# A nanobody against a squalene cyclase N-terminal domain-containing protein

The nanobody covered a largely helical surface of its target, a squalene cyclase N-terminal domain-containing protein from a marine sediment metagenome. That surface mixed aromatic side chains with histidines and charged groups. Both the structures and the effects of each substitution were computed, not measured.

Target sequence: MKALLDLLTERQRQSGMWSADHDDGHTSQDWDRFIRCRLDEFYSDNPGGGTTPERRRRELMIHIAALALAALEADDRGGLAMRT

Starting nanobody, numbered sequentially along the chain: EVQLVESGGGLVRAGGSLRLSCAASLRNIDSSTSAIGWFRQDPGKEREFVAAISLGRGLPSYPDSVKGRFTISKDNARNAVYLQMNNLKPEDTAVYYCAVFKYYDPNLDEYAYWGQGTQVTVSS

Predicted structure:
């Protein structure tokens, strides 16, 4: 249950800044790009401040899952998330 | 590298309008995954999100507190982002900052680039 709660907490954080209207305008290629960008950043030479590699890895997984969930929520609203 | 310079602040009466500009030099920034946004802060208060625009598709986002009153836009030819603020209220008084960051960035303090800020004061 902790993983699901962490996921929903991150989704709530994201939605506080990125509105449904904004999310609905992204296509499948956009959502793929956002996820790919997050993966690439994990292997960047620019380390994050103050946190352990294991915690950064968990945060990465939470962010990727939340991006996928945001895409599904946008699709449920009739947005562009499943269009190529 | 990255430089952000805000302008357009000032003193205005309640109900009035201002247009803020963020002149951005975005060398080595991937616009397809990045956004420019506006944040505001009064001394002694928490920083507040005001508006953001994705640099890829130019899609805006706003919190409910400013929706319908503020409009964010970008001008690719001038490398600038604008915040049009209409029907201003005294509670909109703050220092306004622009920032560039990755979409959905979980730690803006660590990875965002910030401007120096511009003061907006709305009198009754």
């Amino acid at each position: 249950m902790k993983a699901l709660l962490d996921l929903l907490t991150e989704r709530q954080r994201q939605s506080g800044m990125w509105s449904a209207d904004h999310d609905d305008g992204h296509t499948s290629q956009d959502w793929d790009r956002f996820i790919r960008c997050r993966l690439d950043e994990f292997y960047s030479d620019n380390p994050g401040g103050g946190t352990t590699p294991e915690r950064r890895r968990r945060e990465l997984m939470i962010h990727i899952a939340a991006l996928a969930l945001a895409a599904l929520e946008a699709d449920d609203r009739g947005g562009l998330a499943m269009r190529t | 590298e990255v430089q952000l310079v805000e302008s357009g602040g000032g003193l205005v009466r309640a109900g009035g309008s201002l247009r803020l500009s963020c002149a951005a030099s975005l060398r080595n920034i991937d616009s397809s995954t990045s956004a420019i946004g506006w944040f505001r802060q009064d001394p002694g208060k928490e920083r507040e999100f005001v508006a953001a625009i994705s640099l890829g598709r130019g899609l805006p986002s706003y919190p409910d507190s400013v929706k319908g009153r503020f409009t964010i836009s970008k001008d690719n030819a001038r490398n600038a982002v604008y915040l049009q603020m209409n029907n201003l209220k005294p509670e909109d008084t703050a220092v306004y900052y622009c920032a560039v960051f990755k979409y959905y960035d979980p730690n803006l303090d660590e990875y965002a680039y910030w401007g120096q800020g511009t003061q907006v004061t709305v009198s009754s």

Every substitution was in the binder, and each round was compared with the template, the best design up to that point.

## Round 1: R57K and Y104I

Where R57K and Y104I were made, predicted affinity climbed. In CDR2, lysine kept the salt bridge to target D30 but lost arginine's hydrogen bond to target T27. In CDR3, isoleucine still lay against the target's hydrophobic W18, F34 and L67, but gave up tyrosine's hydrogen bond to target D23. These contacts did not explain the gain. Both substitutions entered the template.

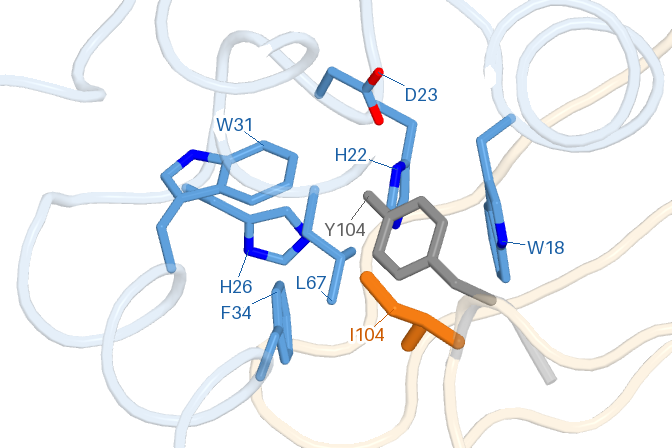
Y104I near target W18, D23, F34 and L67, with the old side chain gray, the new one orange and target residues blue. Here and below, any dashes link polar atoms that lie close in one sampled model; the description keeps to bonds found in a majority of the models.

## Round 2: G56I, K57N and I104Y

Against the target, the G56I/K57N/I104Y form was predicted to perform worse than the template. The pose shifted, I56 in CDR2 reached target F34, and Y104 hydrogen-bonded to target D23 and H26. Neutral N57, however, lost the salt bridge to target D30, a plausible cost that the combination could not isolate.

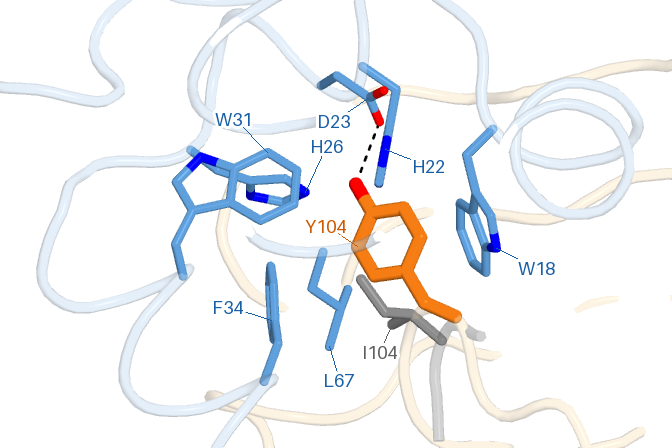
I104Y among target W18, D23, H26, W31 and F34.

## Round 3: K57N and Y103E

With K57N and Y103E, the modelled complex seemed far more loosely bound. No reliable pose emerged, so the new contacts were unknown. The pair removed both the positive charge facing target D30 and a CDR3 ring that had rested on target C37, R38 and E41.

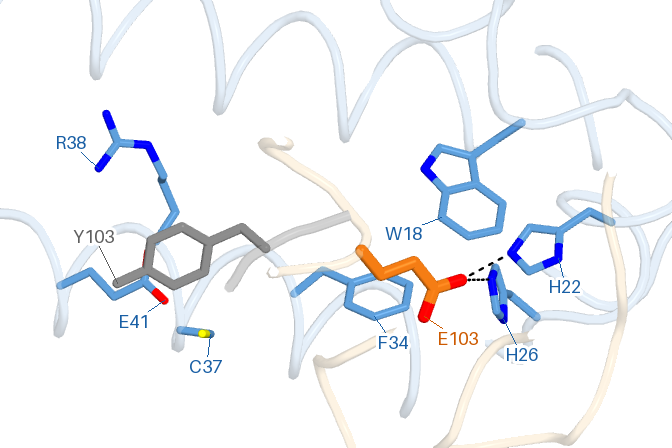
Y103E with target H22, H26, C37, R38 and E41.

## Round 4: L59I and Y103E

Where L59I and Y103E were made, predicted affinity slipped. In CDR2, isoleucine touched target H22 and G25, whereas leucine had touched G25 and H26. E103 left tyrosine's site along target C37, R38 and E41 and hydrogen-bonded to target H22 and H26. Binder S54 meanwhile lost its hold on target W18 and H22, so the new bonds may have come at a price.

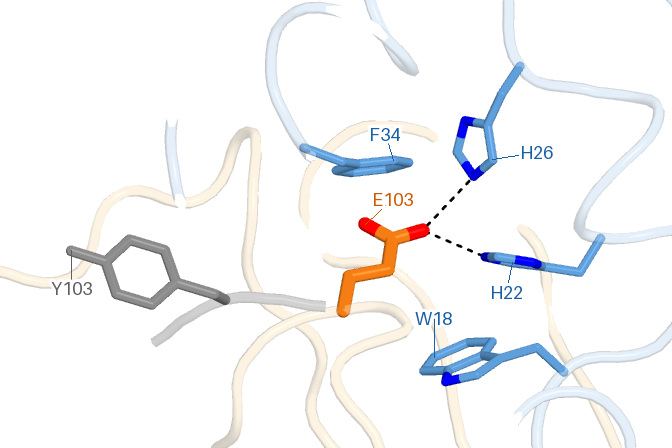
Y103E near target W18, H22, H26 and F34, with the old binder laid onto the new pose.

## Round 5: T33I and S61Y

The T33I/S61Y form was predicted to perform far worse than the template, and could not be placed with confidence. T33 in CDR1 had lain against target R33, F34 and C37. S61 in CDR2 had hydrogen-bonded to the target backbone at M17 and S19, a close approach that a bulky ring probably could not reproduce.

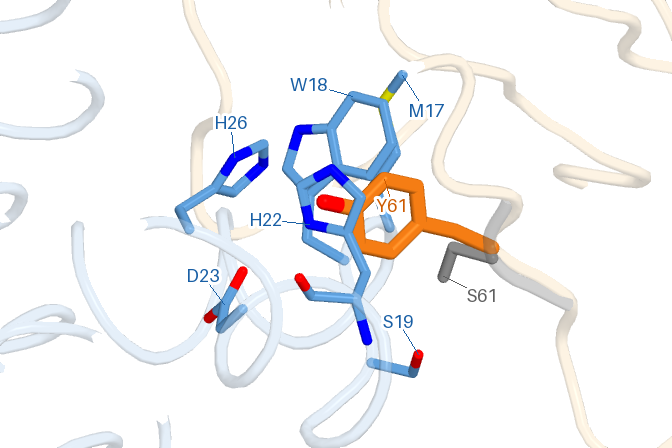
S61Y near target M17, W18 and S19, with the variant laid onto the earlier design's pose.

## Round 6: L59I and I104Y

With L59I and I104Y, the modelled complex seemed far more tightly bound. The pose shifted, leaving I59 only grazing target H22. Y104 kept isoleucine's hydrophobic partners, added target Q14 and W31, and hydrogen-bonded to target D23 and H26. A ring with a polar tip appeared to suit this mixed pocket, although neither substitution was tested alone. Unlike in round 2, K57 was retained, and it bonded to the backbone of target G25. This design became the template.

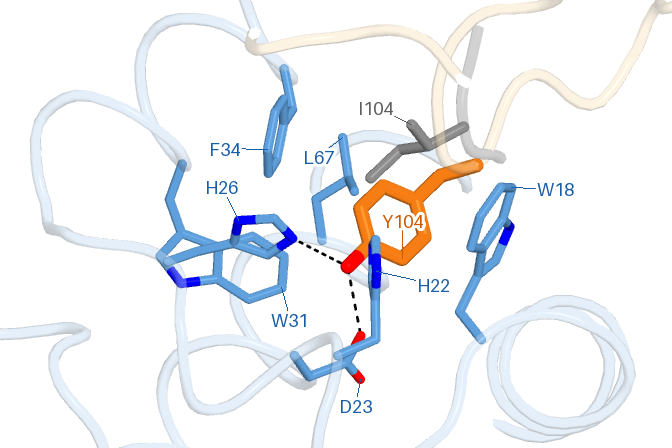
I104Y among target W18, D23, H26, W31, F34 and L67.

## Round 7: Y103F and P106L

Where Y103F and P106L were made, predicted affinity fell steeply, and no dependable pose was found. In the template, Y103 lay among target W18, H22, H26 and F34, and P106 rested on target R38 and H63. Losing the hydroxyl, or the proline's restraint on CDR3, could have been responsible.

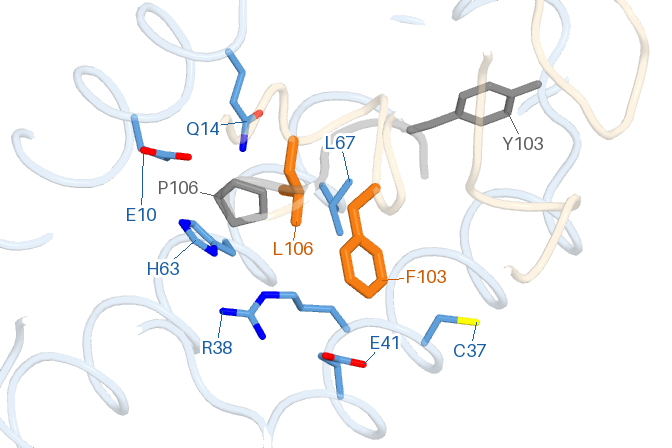
Y103F and P106L with target C37, R38, E41, H63 and L67.

## Round 8: Y103K and Y111F

The Y103K/Y111F form was expected to bind less well than the template. Lysine kept most of tyrosine's neighbours and hydrogen-bonded to target H26. Later in CDR3, F111 lost the hydrogen bonds to target D45 and the E41 backbone, while binder S32 and T33 also lost contacts. The cost could not be assigned to either substitution.

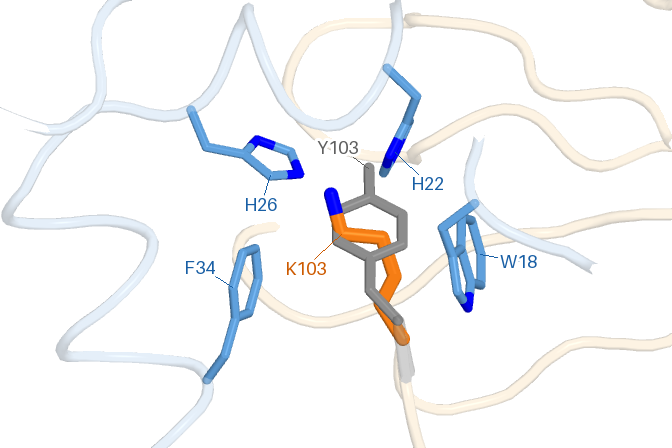
Y103K beside target W18, H22, H26 and F34.

## Round 9: S32A and Y103E

With S32A and Y103E, the modelled complex seemed about as tightly bound as before. Alanine in CDR1 gave up serine's hydrogen bond to target R33. Glutamate stayed against target W18 and F34 and hydrogen-bonded to target H22 and H26, while binder K57 regained its salt bridge to target D30. Gains and losses may have cancelled, and the template was unchanged.

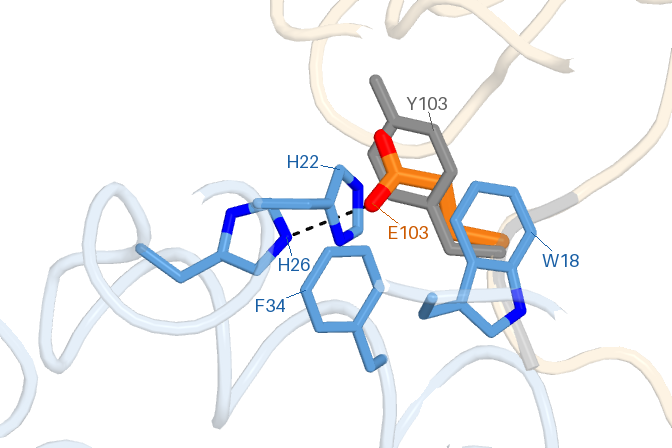
Y103E beside target W18, H22, H26 and F34.

## Round 10: Y103F and D105N

Where Y103F and D105N were made, predicted affinity dropped sharply. Phenylalanine still met target W18, H22 and F34, but no longer H26. In CDR3, neutral N105 removed a like-charge approach to target E41, but also the salt bridge to target R38. Binder Y104 lost its bond to target H26 as well, so a general weakening of the loop's polar contacts was a possible cause.

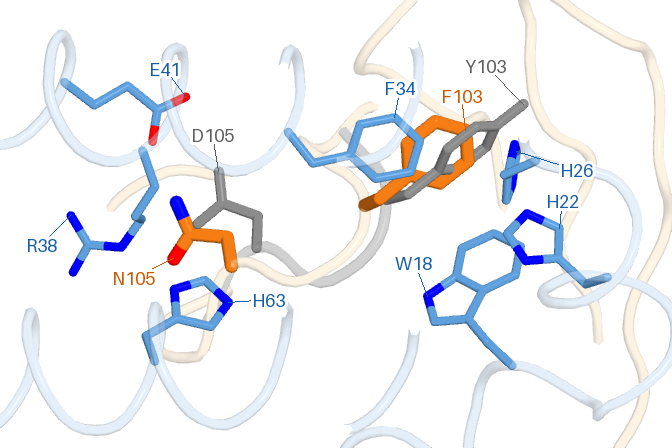
Y103F and D105N near target H22, H26, R38 and E41.

## Round 11: I59L, Y103E and Y111S

Against the target, the I59L/Y103E/Y111S form was predicted to outperform the template. Leucine lay along target H22, G25 and H26, where isoleucine had hardly reached. E103 again hydrogen-bonded to both histidines, which can donate to a carboxylate, and binder K57 paired with target D30. S111 made no lasting contact, suggesting that tyrosine's bonds there were dispensable. Given its earlier results, Y103E could not take the credit alone. All three substitutions were carried forward.

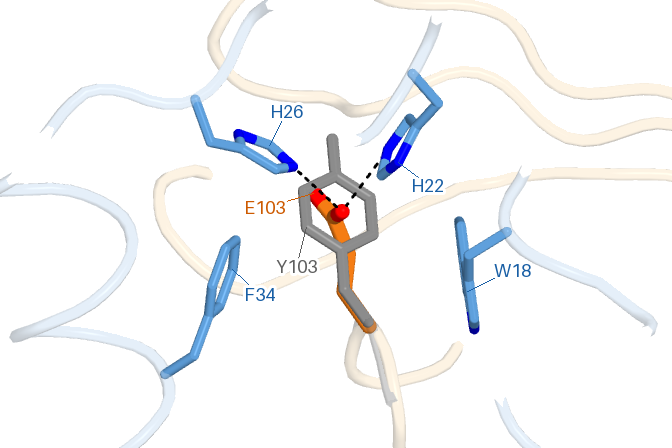
Y103E among target W18, H22, H26 and F34.

## Round 12: S54Q and Y104W

With S54Q and Y104W, the modelled complex seemed far looser, and its pose was uncertain. S54 in CDR2 had only brushed target H22, whereas Y104 had occupied the pocket lined by target W18, W31, F34 and L67. Tryptophan may have been too large there and lacked the hydroxyl that bonded to target D23, though glutamine could also have interfered.

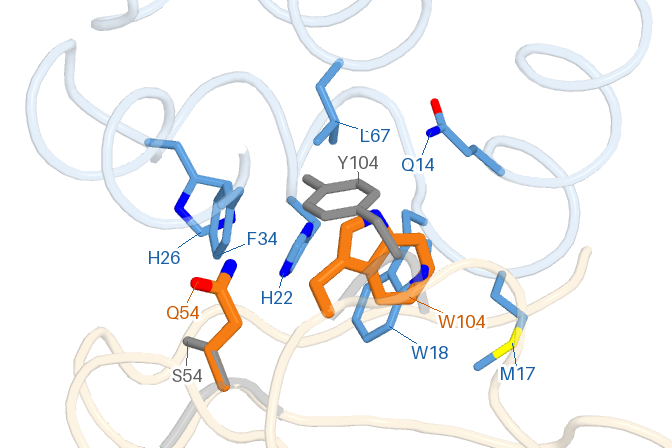
Y104W and S54Q near target W18, H22, F34 and L67, with the variant laid onto the earlier design's pose.

## Round 13: P60N, S61V and L108A

Where P60N, S61V and L108A were made, predicted affinity fell a long way. Valine still touched target W18 and H22, but serine's hydrogen bonds to target M17 and S19 disappeared. In CDR3, alanine lost leucine's contact with target M17, while N60 in CDR2 lost only proline's glancing contacts. As in round 5, the loss of serine's bonds was a likely contributor.

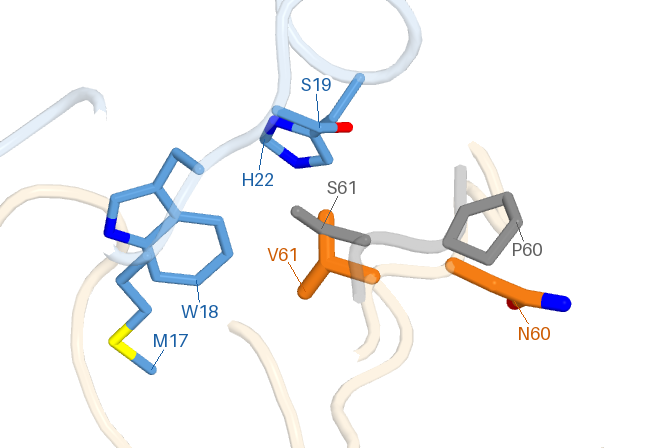
S61V and P60N beside target M17, W18, S19 and H22.

## Round 14: T33L and L59Q

The T33L/L59Q form was computed to perform worse than the template. L33 lost threonine's contacts with target R33 and F34, and polar Q59 kept target H22 but not G25 or H26. The nearby salt bridge from binder K57 to target D30 also broke, suggesting that both CDR1 and CDR2 sat less snugly.

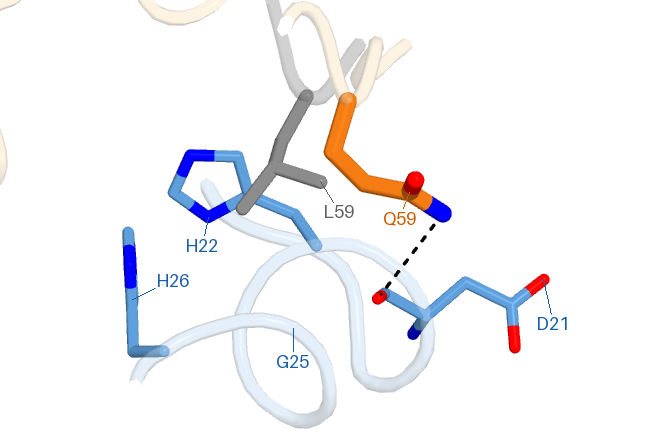
L59Q near target D21, H22, G25 and H26.

## Round 15: T33I and F101Y

With T33I and F101Y, the modelled complex seemed more loosely bound. Like leucine, isoleucine at position 33 made no steady contact. In CDR3, Y101 lay on target M17 and W18 as phenylalanine had, with no new hydrogen bond from its hydroxyl. Binder D105 lost its salt bridge to target R38, and one gained between binder K102 and target E41 apparently did not compensate.

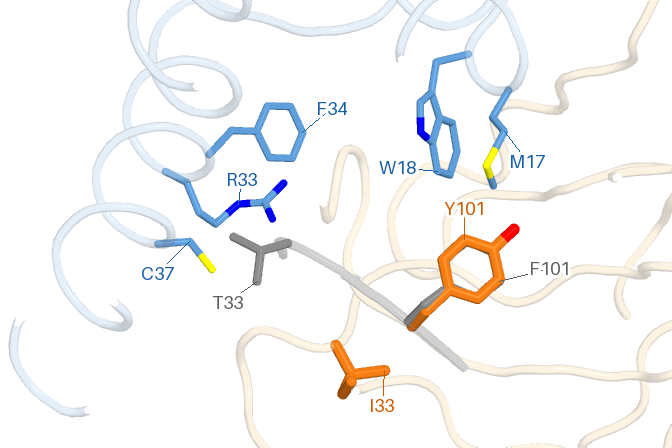
F101Y and T33I near target M17, W18, R33 and F34.

## Round 16: S61Y, F101Y and D105F

Where S61Y, F101Y and D105F were made, predicted affinity declined greatly. Y61 hydrogen-bonded to target W18 but lost the bonds to target M17 and S19, while Y101 kept phenylalanine's partners. F105 spread over target C37, R38, E41 and H63 at the expense of the R38 salt bridge. Binder A35 and A52 parted from target W18, suggesting that added bulk had disturbed the fit.

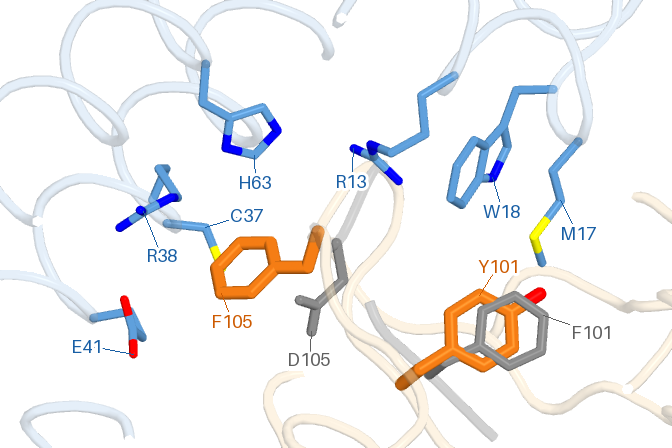
D105F and F101Y with target M17, W18, R38, E41 and H63.

## What the target wanted from a binder

The best design came from round 11 and carried R57K, Y103E and Y111S relative to the start. It was predicted to bind far better than the starting nanobody, with a confidently modelled interface.

Final sequence: EVQLVESGGGLVRAGGSLRLSCAASLRNIDSSTSAIGWFRQDPGKEREFVAAISLGKGLPSYPDSVKGRFTISKDNARNAVYLQMNNLKPEDTAVYYCAVFKEYDPNLDESAYWGQGTQVTVSS

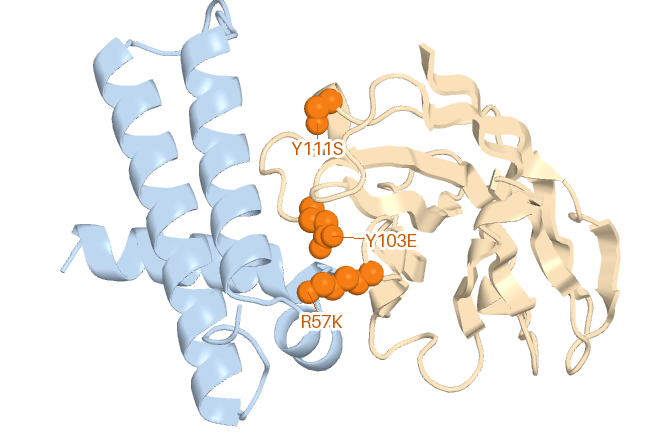
The final complex, with the target pale blue, the binder pale orange and side chains that differed from the start as orange spheres.

Because substitutions always came in groups, preferences at single positions remained inferences. The predictions favored a nonpolar cover for target M17 and W18, supplied by binder A35, F39, F49, A52, F101 and L108. They also favored tyrosine at 104, with its ring in the hydrophobic pocket and its hydroxyl at target D23.

Around this core, the preferred binder had small, polar S61 against the target backbone, positive K57 opposite target D30 and negative D105 opposite target R38. Compact T33 met target R33 and F34, and P106 met target R38 and H63. Glutamate at 103 reached the target's histidines, but was part of a predicted gain only alongside L59, Y104 and S111.

The combinations to avoid, as predicted, were those that enlarged position 33 or 61, removed the charge at 57 or 105, or placed phenylalanine at 103 or tryptophan at 104.